# Antibody mutations at the surface of a helix-turn-helix regulator

A histidine, whose ring can both pack and form hydrogen bonds, sits on a helix in this site on a helix-turn-helix transcriptional regulator from Actinomycetota. The binder is an antibody Fv. Nobody has measured its binding: every structure and outcome here is a computed prediction.

Target: MSTAEPITCCAPLDQPVLSAEEAVATAELFKALGDPARVRIVNRLATAGAPVCICDLNGPLGLAQPTVSHHMKKLVDAGLVEREQRGKWAFFSLKRDAVETLAVVADLKGACC

Starting Fv: VH: QVQLQESGPGLVKPSETLSLTCTVSGFSVPVNDPHWVRQAPGKGLEWLGVIFTDGDADYNTPFTSRLTISVDTSKNQFSLKLSSVTAADTAVYYCARLVNRYGAHWGQGTLVTVSS VL: EIVLTQSPDFQSVTPKEKVTITCRASQSVSNDLHWYQQKPDQSPKLLIKHASTLESGIPSRFSGSGSGTDFTLTINSLEAEDAATYYCQQDGSLPSTFGQGTKLEIK

Modelled complex:
């Protein structure tokens, strides 16, 4: 299996005319974050300062390991999170380009209030 | 204060679909994924599957072609549908919120008999 | 699939004695192993979570130990009310699995 592809075809929400393809790609990005467990995982990855072992997420999140693995796979498949195998343990971190894309896509300050 | 209660027909004919609902109280959204477990008379416990908060499900291998688990958040309910049933599907069916930091919560179980 | 094998399948025991039930996993489940008690016509009742943590409201005569593949449930000083079937369960990976059960009867 290839790694998750970079987030492509996403466009800023304030772009004058979104294509159907751009709308689909942007929607998939937001679907990946549209779950409280995935938001909490992203928060922990964003604040850790280093890649995080999956073994350190279950306790703080109050979730069973298969549940954390399920949500992590969703984040990896969406291109937001990078997985790195270190021996028998998997480590996860936010992808820099994905973070930058998310910031650009969601920047509505000029269009709203 | 979390309570789970199974409901549905106690008798289902062979080849038809077994359909059960779990009504949850003391808990307004699916936090910690609900599971379905069954127990044939005089037998052990068999895990059937789980539904995650995002609506995806994971099923025990023998059931992947016949089992559907779904959620209705407006009614605070979870459902199980098992198609093409045979006498081997006769069991007590439990919905459960399995072990997490708050313990485990099981419904009382409902017997479903598959008989013509 | 991780297979859990309990031993013994059945034991007839005298009140006040110590009872030990084992559960062996076909591959490591870390400490993601739990113990249940089930009496006839009742739902399983959680006794021990995460190998060794006693569930709230469970008598202290119950204890659990082990990690990885070998786990033990101990009942120190058996009471008559402890006659039941006991199951181990792992949820370290899906599918979640249960041991085949151990039935305890009182002599």
């Amino acid at each position: 299996m290839s790694t998750a592809e970079p987030i492509t075809c996403c466009a800023p929400l304030d772009q004058p005319v979104l294509s159907a393809e751009e709308a689909v790609a942007t929607a998939e990005l937001f679907k990946a974050l549209g779950d409280p467990a995935r938001v909490r995982i992203v928060n922990r990855l964003a604040t850790a300062g280093a890649p995080v072992c999956i073994c350190d997420l279950n306790g703080p999140l109050g979730l069973a390991q298969p549940t954390v693995s399920h949500h992590m796979k969703k984040l990896v498949d969406a291109g937001l999170v990078e997985r790195e195998q270190r021996g028998k343990w998997a480590f996860f971190s936010l992808k820099r380009d994905a973070v930058e894309t998310l910031a650009v896509v969601a920047d509505l300050k000029g269009a709203c209030c | 204060q979390v309570q789970l209660q199974e409901s549905g027909p106690g008798l289902v004919k062979p080849s038809e679909t077994l359909s059960l609902t779990c009504t949850v109280s003391g808990f307004s959204v699916p936090v910690n994924d609900p599971h379905w477990v069954r127990q044939a008379p005089g037998k052990g416990l068999e895990w059937l599957g789980v539904i995650f908060t995002d609506g995806d499900a994971d099923y025990n291998t023998p059931f992947t072609s016949r089992l559907t688990i779904s959620v209705d958040t407006s009614k605070n309910q979870f459902s199980l549908k098992l198609s093409s049933v045979t006498a081997a599907d006769t069991a007590v069916y439990y919905c459960a919120r399995l072990v997490n930091r708050y313990g485990a919560h099981w419904g009382q179980g409902t017997l479903v008999t598959v008989s013509s | 699939e991780i297979v859990l094998t309990q031993s013994p399948d059945f034991q007839s025991v005298t009140p006040k004695e110590k009872v030990t039930i084992t559960c062996r996993a076909s591959q490591s489940v870390s400490n993601d192993l739990h113990w249940y008690q089930q009496k006839p016509d009742q739902s399983p009742k959680l006794l021990i979570k995460h190998a060794s943590t006693l569930e709230s409201g469970i008598p202290s005569r119950f204890s659990g130990s082990g990690s990885g593949t070998d786990f033990t449930l101990t009942i120190n000083s058996l009471e008559a009310e402890d006659a039941a079937t006991y199951y181990c369960q792992q949820d370290g990976s899906l599918p979640s699995t249960f041991g085949q059960g151990t039935k305890l009867e009182i002599k």

HC and LC mark the antibody's heavy and light chains, each numbered sequentially. At the start, HC Phe52, Asp54 and Asp56 in CDR-H2 gather around that histidine, target His70. Each trial mutates the incumbent, the best design so far.

## Trial 1: HC Asp33Asn/Asp56Gln

HC Asp33Asn/Asp56Gln is predicted to weaken binding. In the incumbent, HC Asp33 in CDR-H1 hydrogen-bonds to target Thr67, while HC Asp56 rests against target His70 and forms a salt bridge with Lys74. Both mutations remove a negative charge, but the variant cannot be placed reliably, so its contacts are unknown.

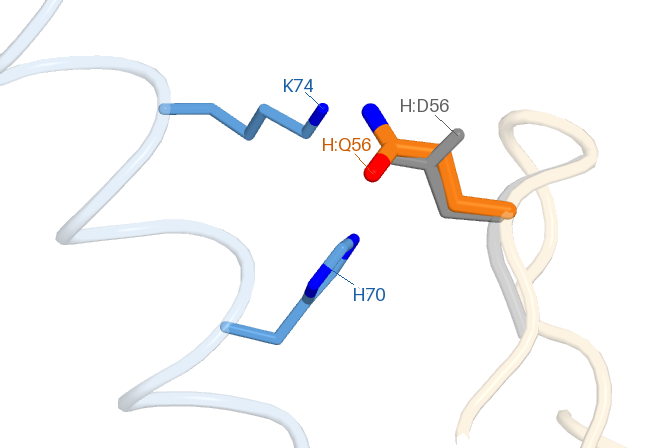
HC Asp56Gln overlaid on the incumbent's pose, with the old side chain gray, the new one orange, and target His70 and Lys74 blue. Dashes in these pictures mark polar contacts in a single prediction; the description keeps to bonds found in a majority of the models.

## Trial 2: HC Asp54Glu/LC Gly92Phe

HC Asp54Glu/LC Gly92Phe scores below the incumbent. HC Asp54 pairs with target Arg38 and hydrogen-bonds to His70; LC Gly92 in CDR-L3 only grazes target Gln65 and Pro66. A longer acid or a bulky ring might fit poorly, but the model settles on no dependable arrangement, and neither mutation can be singled out.

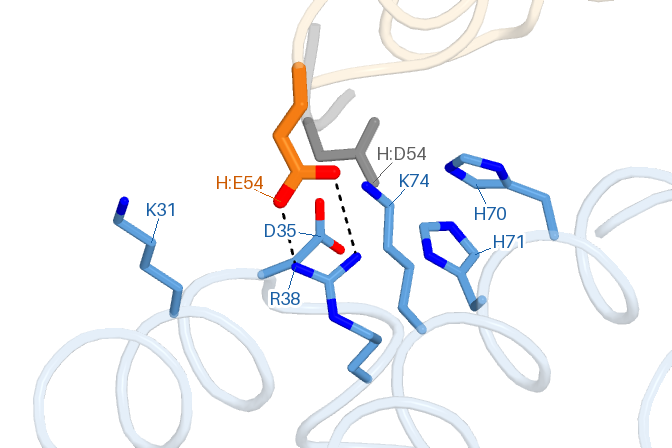
HC Asp54Glu among target residues including Asp35, Arg38, His70 and Lys74.

## Trial 3: HC Pro30Arg/LC Gly92Arg

With HC Pro30Arg/LC Gly92Arg, the antibody is predicted to bind more tightly, and both mutations carry forward. LC Arg92 lies against target Gln65 and hydrogen-bonds to it, supplying reach that glycine lacks. In CDR-H1, HC Arg30 brushes target Pro36 where proline had no lasting contact, and HC Val31 now packs there. Either loop could supply the gain.

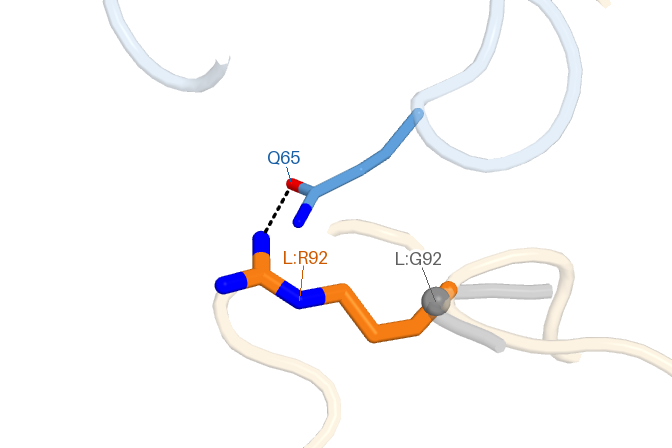
LC Gly92Arg beside target Gln65.

## Trial 4: HC Phe52Tyr

HC Phe52Tyr scores about level with the incumbent, which stays. Phenylalanine packs against target Thr67 and His70; tyrosine keeps only the histidine contact. The added hydroxyl seems to be tolerated without offering anything useful.

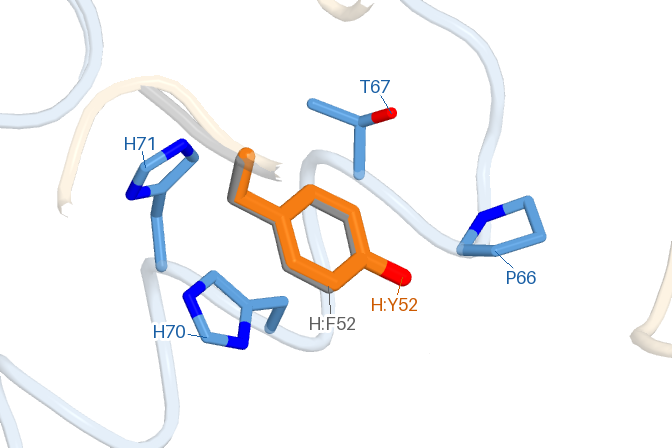
HC Phe52Tyr with target Pro66, Thr67, His70 and His71.

## Trial 5: HC Asp33Thr

HC Asp33Thr is predicted to weaken binding greatly. The hydrogen bond to target Thr67 disappears, perhaps because the branched, neutral threonine cannot reach as aspartate does. Elsewhere, LC Arg92 loses its hydrogen bond to target Gln65, and HC Val31 and Arg101 stop packing against target Pro36 and Gly62, respectively. New contacts from HC Asn32 to target Leu63 and from HC Asn100 to target Gly62 apparently fail to compensate.

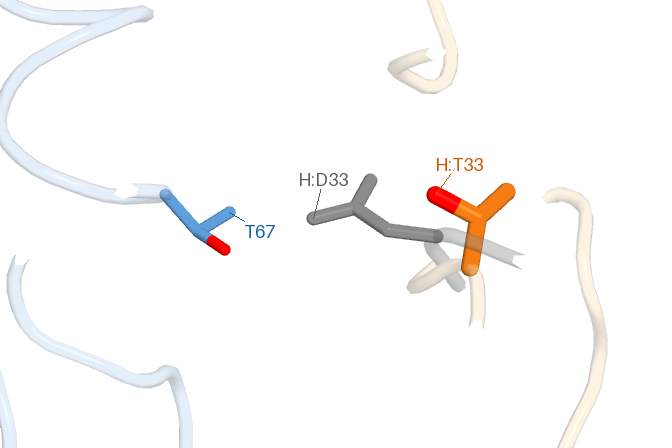
HC Asp33Thr beside target Thr67.

## Trial 6: HC Gly55Glu

HC Gly55Glu leaves predicted binding essentially unchanged and is not kept. Although this CDR-H2 position lies between aspartates that touch the target, neither glycine nor glutamate makes a persistent contact. The extra charge seems to have no partner.

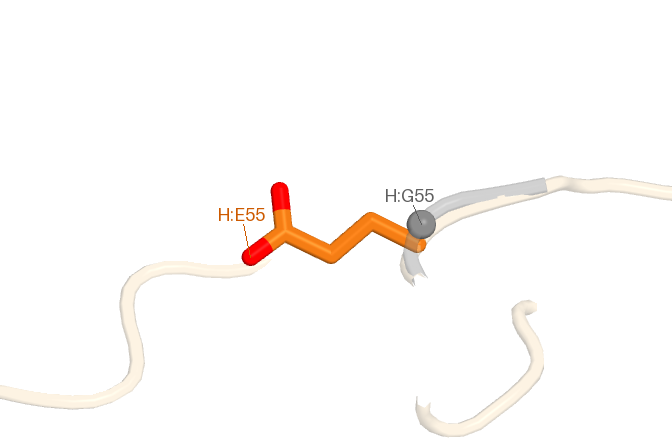
HC Gly55Glu, with no target residue near enough to draw.

## Trial 7: HC Arg30Pro/LC Arg92Lys

The HC Arg30Pro/LC Arg92Lys variant is predicted to bind more weakly. Lysine preserves both the packing and the hydrogen bond with target Gln65, whereas HC positions 30 and 31 lose their contacts with target Pro36. This points toward the restored proline, although the paired mutations leave a cost from lysine possible.

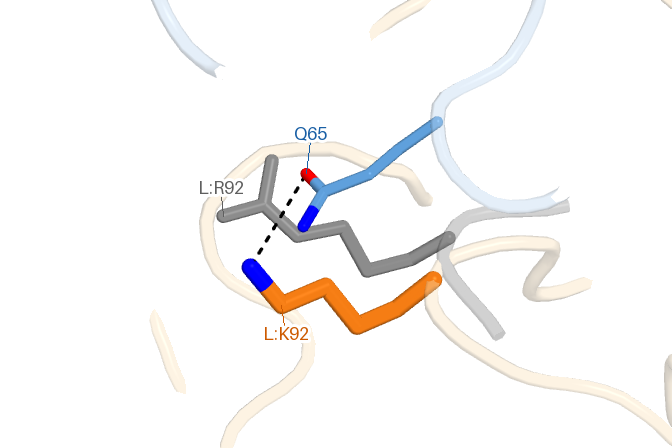
LC Arg92Lys beside target Gln65.

## Trial 8: HC Tyr102Asp/LC Ser96Tyr

HC Tyr102Asp/LC Ser96Tyr scores above the incumbent and replaces it. HC position 102 in CDR-H3 has no stable target contact before or after. In CDR-L3, LC Tyr96 skims target Ala64 and Pro66, which serine did not. LC Asp91 gains packing against target Ala64 and HC Arg101 a hydrogen bond to the target Pro60 backbone, while HC Val31 loses its packing. The benefit may therefore be indirect, through neighbouring residues.

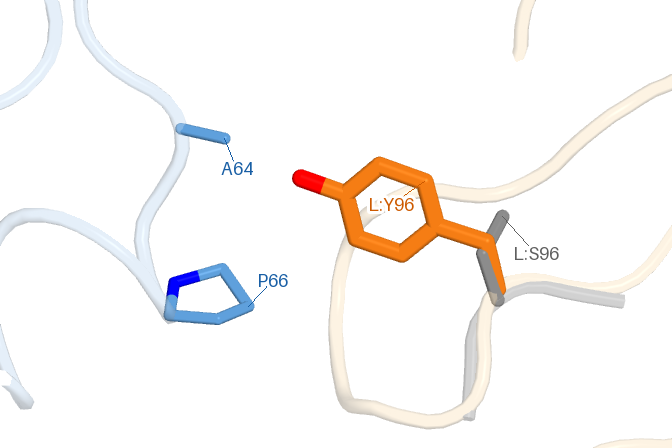
LC Ser96Tyr with target Ala64 and Pro66.

## Trial 9: HC Asp33Asn/LC Arg92His

Weaker binding is predicted for HC Asp33Asn/LC Arg92His. Asparagine retains the hydrogen bond to target Thr67, and LC His92 bonds to target Gln65 through its own backbone, where arginine used its side chain. A neutral amide may be a poorer acceptor than a carboxylate, or histidine may lack reach; the trial cannot separate these explanations.

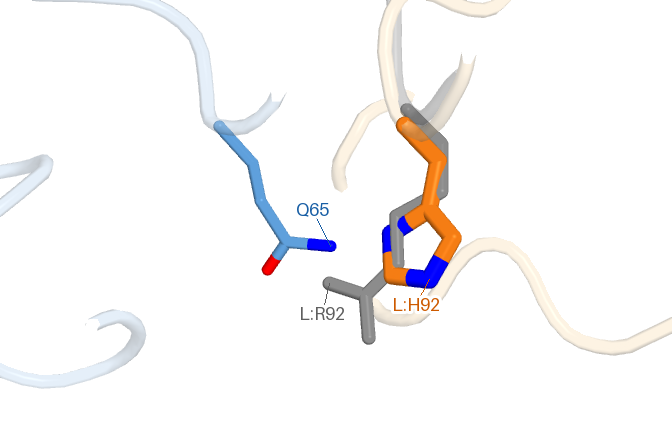
LC Arg92His beside target Gln65.

## Trial 10: HC Asp54Thr/LC Tyr96Leu

HC Asp54Thr/LC Tyr96Leu scores far below the incumbent. There, HC Asp54 engages target Arg38 and His70, and its backbone hydrogen-bonds to target Asp35. The variant docks differently, with HC Thr54 against target Ile54 and bonded to Ser69. LC Leu96 grazes target His70 instead of Ala64 and Pro66. Losing the salt bridge is a plausible cause, though the leucine may contribute.

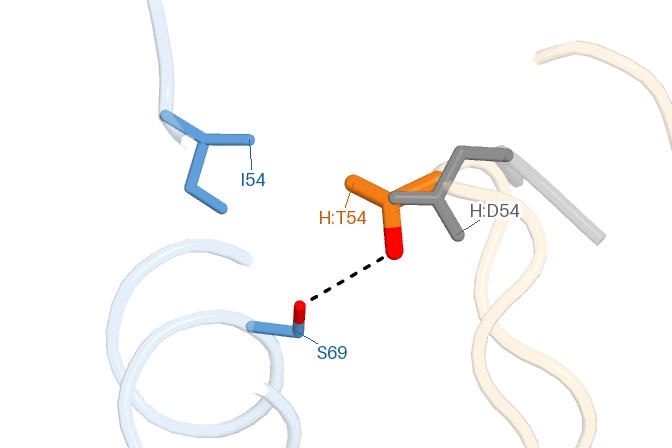
HC Asp54Thr with target Ile54 and Ser69, the incumbent overlaid on the new pose.

## Trial 11: HC Asp56Ser

HC Asp56Ser is predicted to weaken binding. The salt bridge to target Lys74 is lost, and packing against His70 dwindles to a light touch. Serine is smaller and uncharged, so it probably cannot do either of the aspartate's jobs.

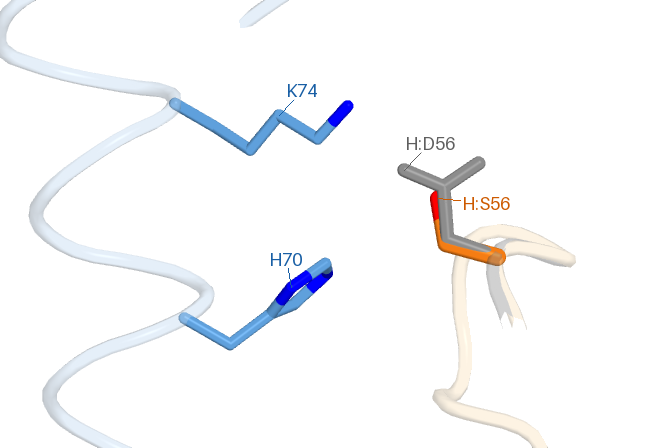
HC Asp56Ser with target His70 and Lys74.

## Trial 12: HC Phe52Ile

With HC Phe52Ile, the antibody is predicted to bind much more weakly. Isoleucine still meets target His70 but gives up Thr67, and HC Arg101 loses its bond to the target Pro60 backbone. Tyrosine also gave up that threonine contact in trial 4 without penalty, so the likelier problem is exchanging a flat aromatic ring for a branched aliphatic group.

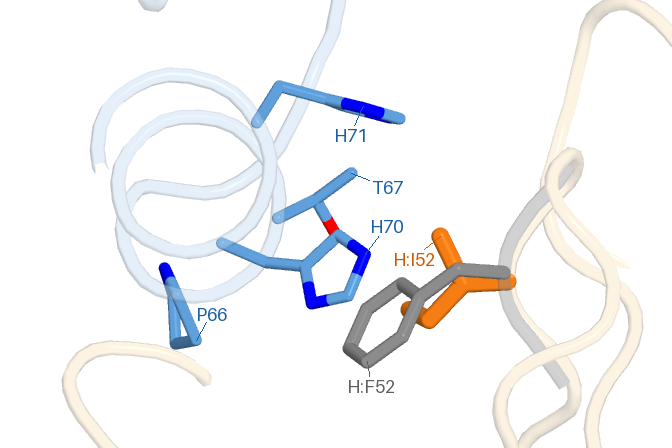
HC Phe52Ile with target Pro66, Thr67, His70 and His71.

## Trial 13: HC Asp54Thr

HC Asp54Thr alone scores far below the incumbent. The antibody again shifts, and this position trades target Asp35, Arg38 and His70 for packing against target Ile54 and Phe92 and a hydrogen bond to Ser69. The mutation thus suffices for a large loss without the leucine of trial 10, suggesting that the aspartate helps set the docking orientation.

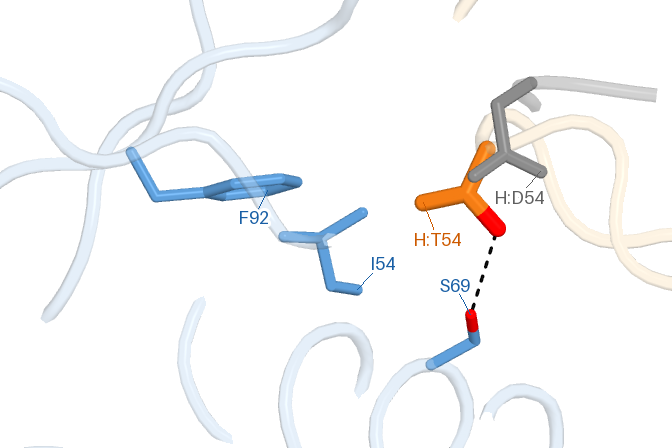
HC Asp54Thr with target Ile54, Ser69 and Phe92, the incumbent overlaid on the new pose.

## Trial 14: HC Phe52Tyr

HC Phe52Tyr, now on the incumbent from trial 8, again scores about the same and is not adopted. This time tyrosine keeps phenylalanine's packing against both target Thr67 and His70, and LC Tyr96 settles against target Pro66. An added contact need not improve a design.

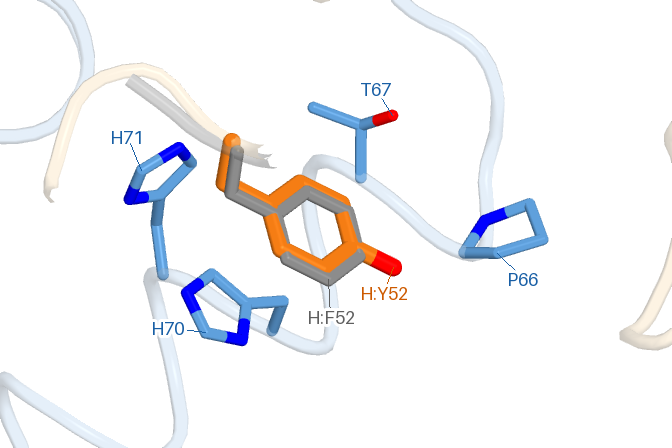
HC Phe52Tyr with target Pro66, Thr67, His70 and His71.

## Trial 15: HC Asp54Arg/LC Leu94Glu

HC Asp54Arg/LC Leu94Glu is predicted to weaken binding sharply. No trustworthy pose emerges, so only the old contacts offer clues. Arginine would put a positive charge where aspartate pairs with target Arg38, and glutamate would put a charge where the CDR-L3 leucine covers nonpolar target Pro66. Either could be costly.

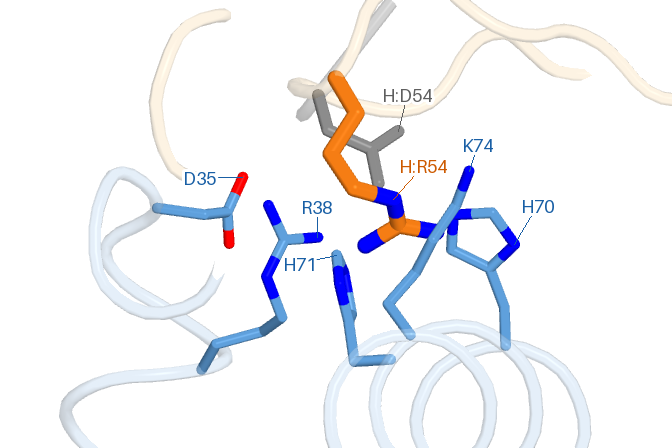
HC Asp54Arg overlaid on the incumbent's pose, with target Asp35, Arg38, His70, His71 and Lys74.

## Trial 16: HC Pro34Val

HC Pro34Val is predicted to strengthen binding and is kept. Neither residue at this CDR-H1 position makes sustained contact with the target, so contacts do not explain the gain. Removing proline's backbone constraint next to HC Asp33 might help the loop settle.

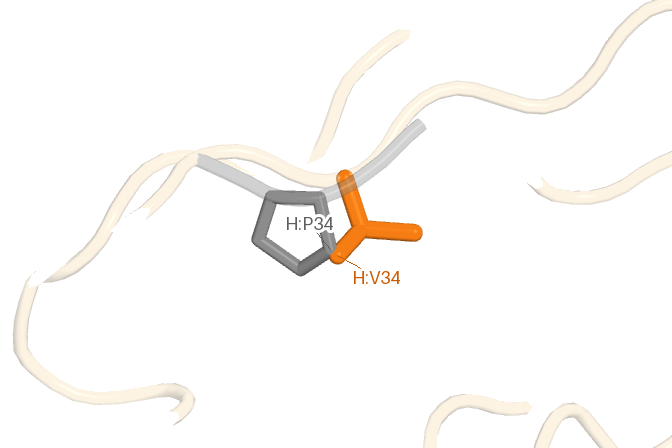
HC Pro34Val, with no target residue near enough to draw.

## The resulting design

The best design is the trial 16 variant, carrying HC Pro30Arg/Pro34Val/Tyr102Asp and LC Gly92Arg/Ser96Tyr. It scores far above the start, and its interface is predicted with confidence.

Final Fv: VH: QVQLQESGPGLVKPSETLSLTCTVSGFSVRVNDVHWVRQAPGKGLEWLGVIFTDGDADYNTPFTSRLTISVDTSKNQFSLKLSSVTAADTAVYYCARLVNRDGAHWGQGTLVTVSS VL: EIVLTQSPDFQSVTPKEKVTITCRASQSVSNDLHWYQQKPDQSPKLLIKHASTLESGIPSRFSGSGSGTDFTLTINSLEAEDAATYYCQQDRSLPYTFGQGTKLEIK

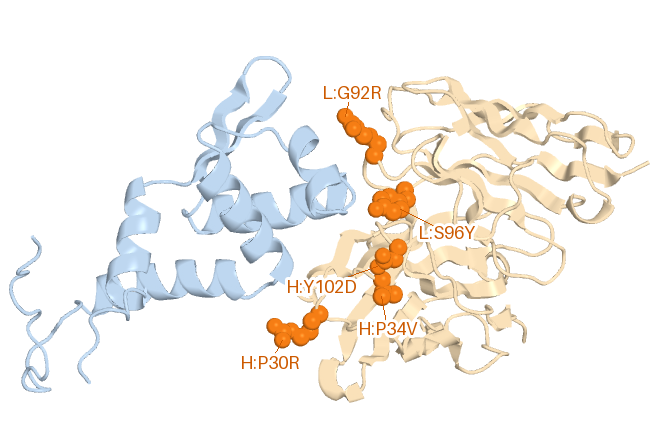
The final complex, with the target pale blue, the antibody pale orange, and side chains that differ from the start as orange spheres.

## What this target wants from a binder

The predictions favour an aromatic ring and short acids around target His70: phenylalanine or tyrosine at HC 52, aspartate at HC 54 facing target Arg38, and aspartate at HC 56 facing target Lys74. They also favour aspartate at HC 33 for target Thr67. Single mutations support each of these choices.

Evidence from paired mutations is less direct, but favours arginine at LC 92 for target Gln65, leucine at LC 94 for target Pro66, and HC Arg30, HC Asp102 and LC Tyr96. Valine is preferred to proline at HC 34. Other contacts go untested: HC Thr53 hydrogen-bonds to target Asp35, and HC Arg101 to the backbone of target Gly59 and Pro60, despite lying near the like charge of target Arg40.

Above all, the predictions argue against threonine at HC 33 or 54 and isoleucine at HC 52, and, less strongly, against trading the acid at HC 56 for serine.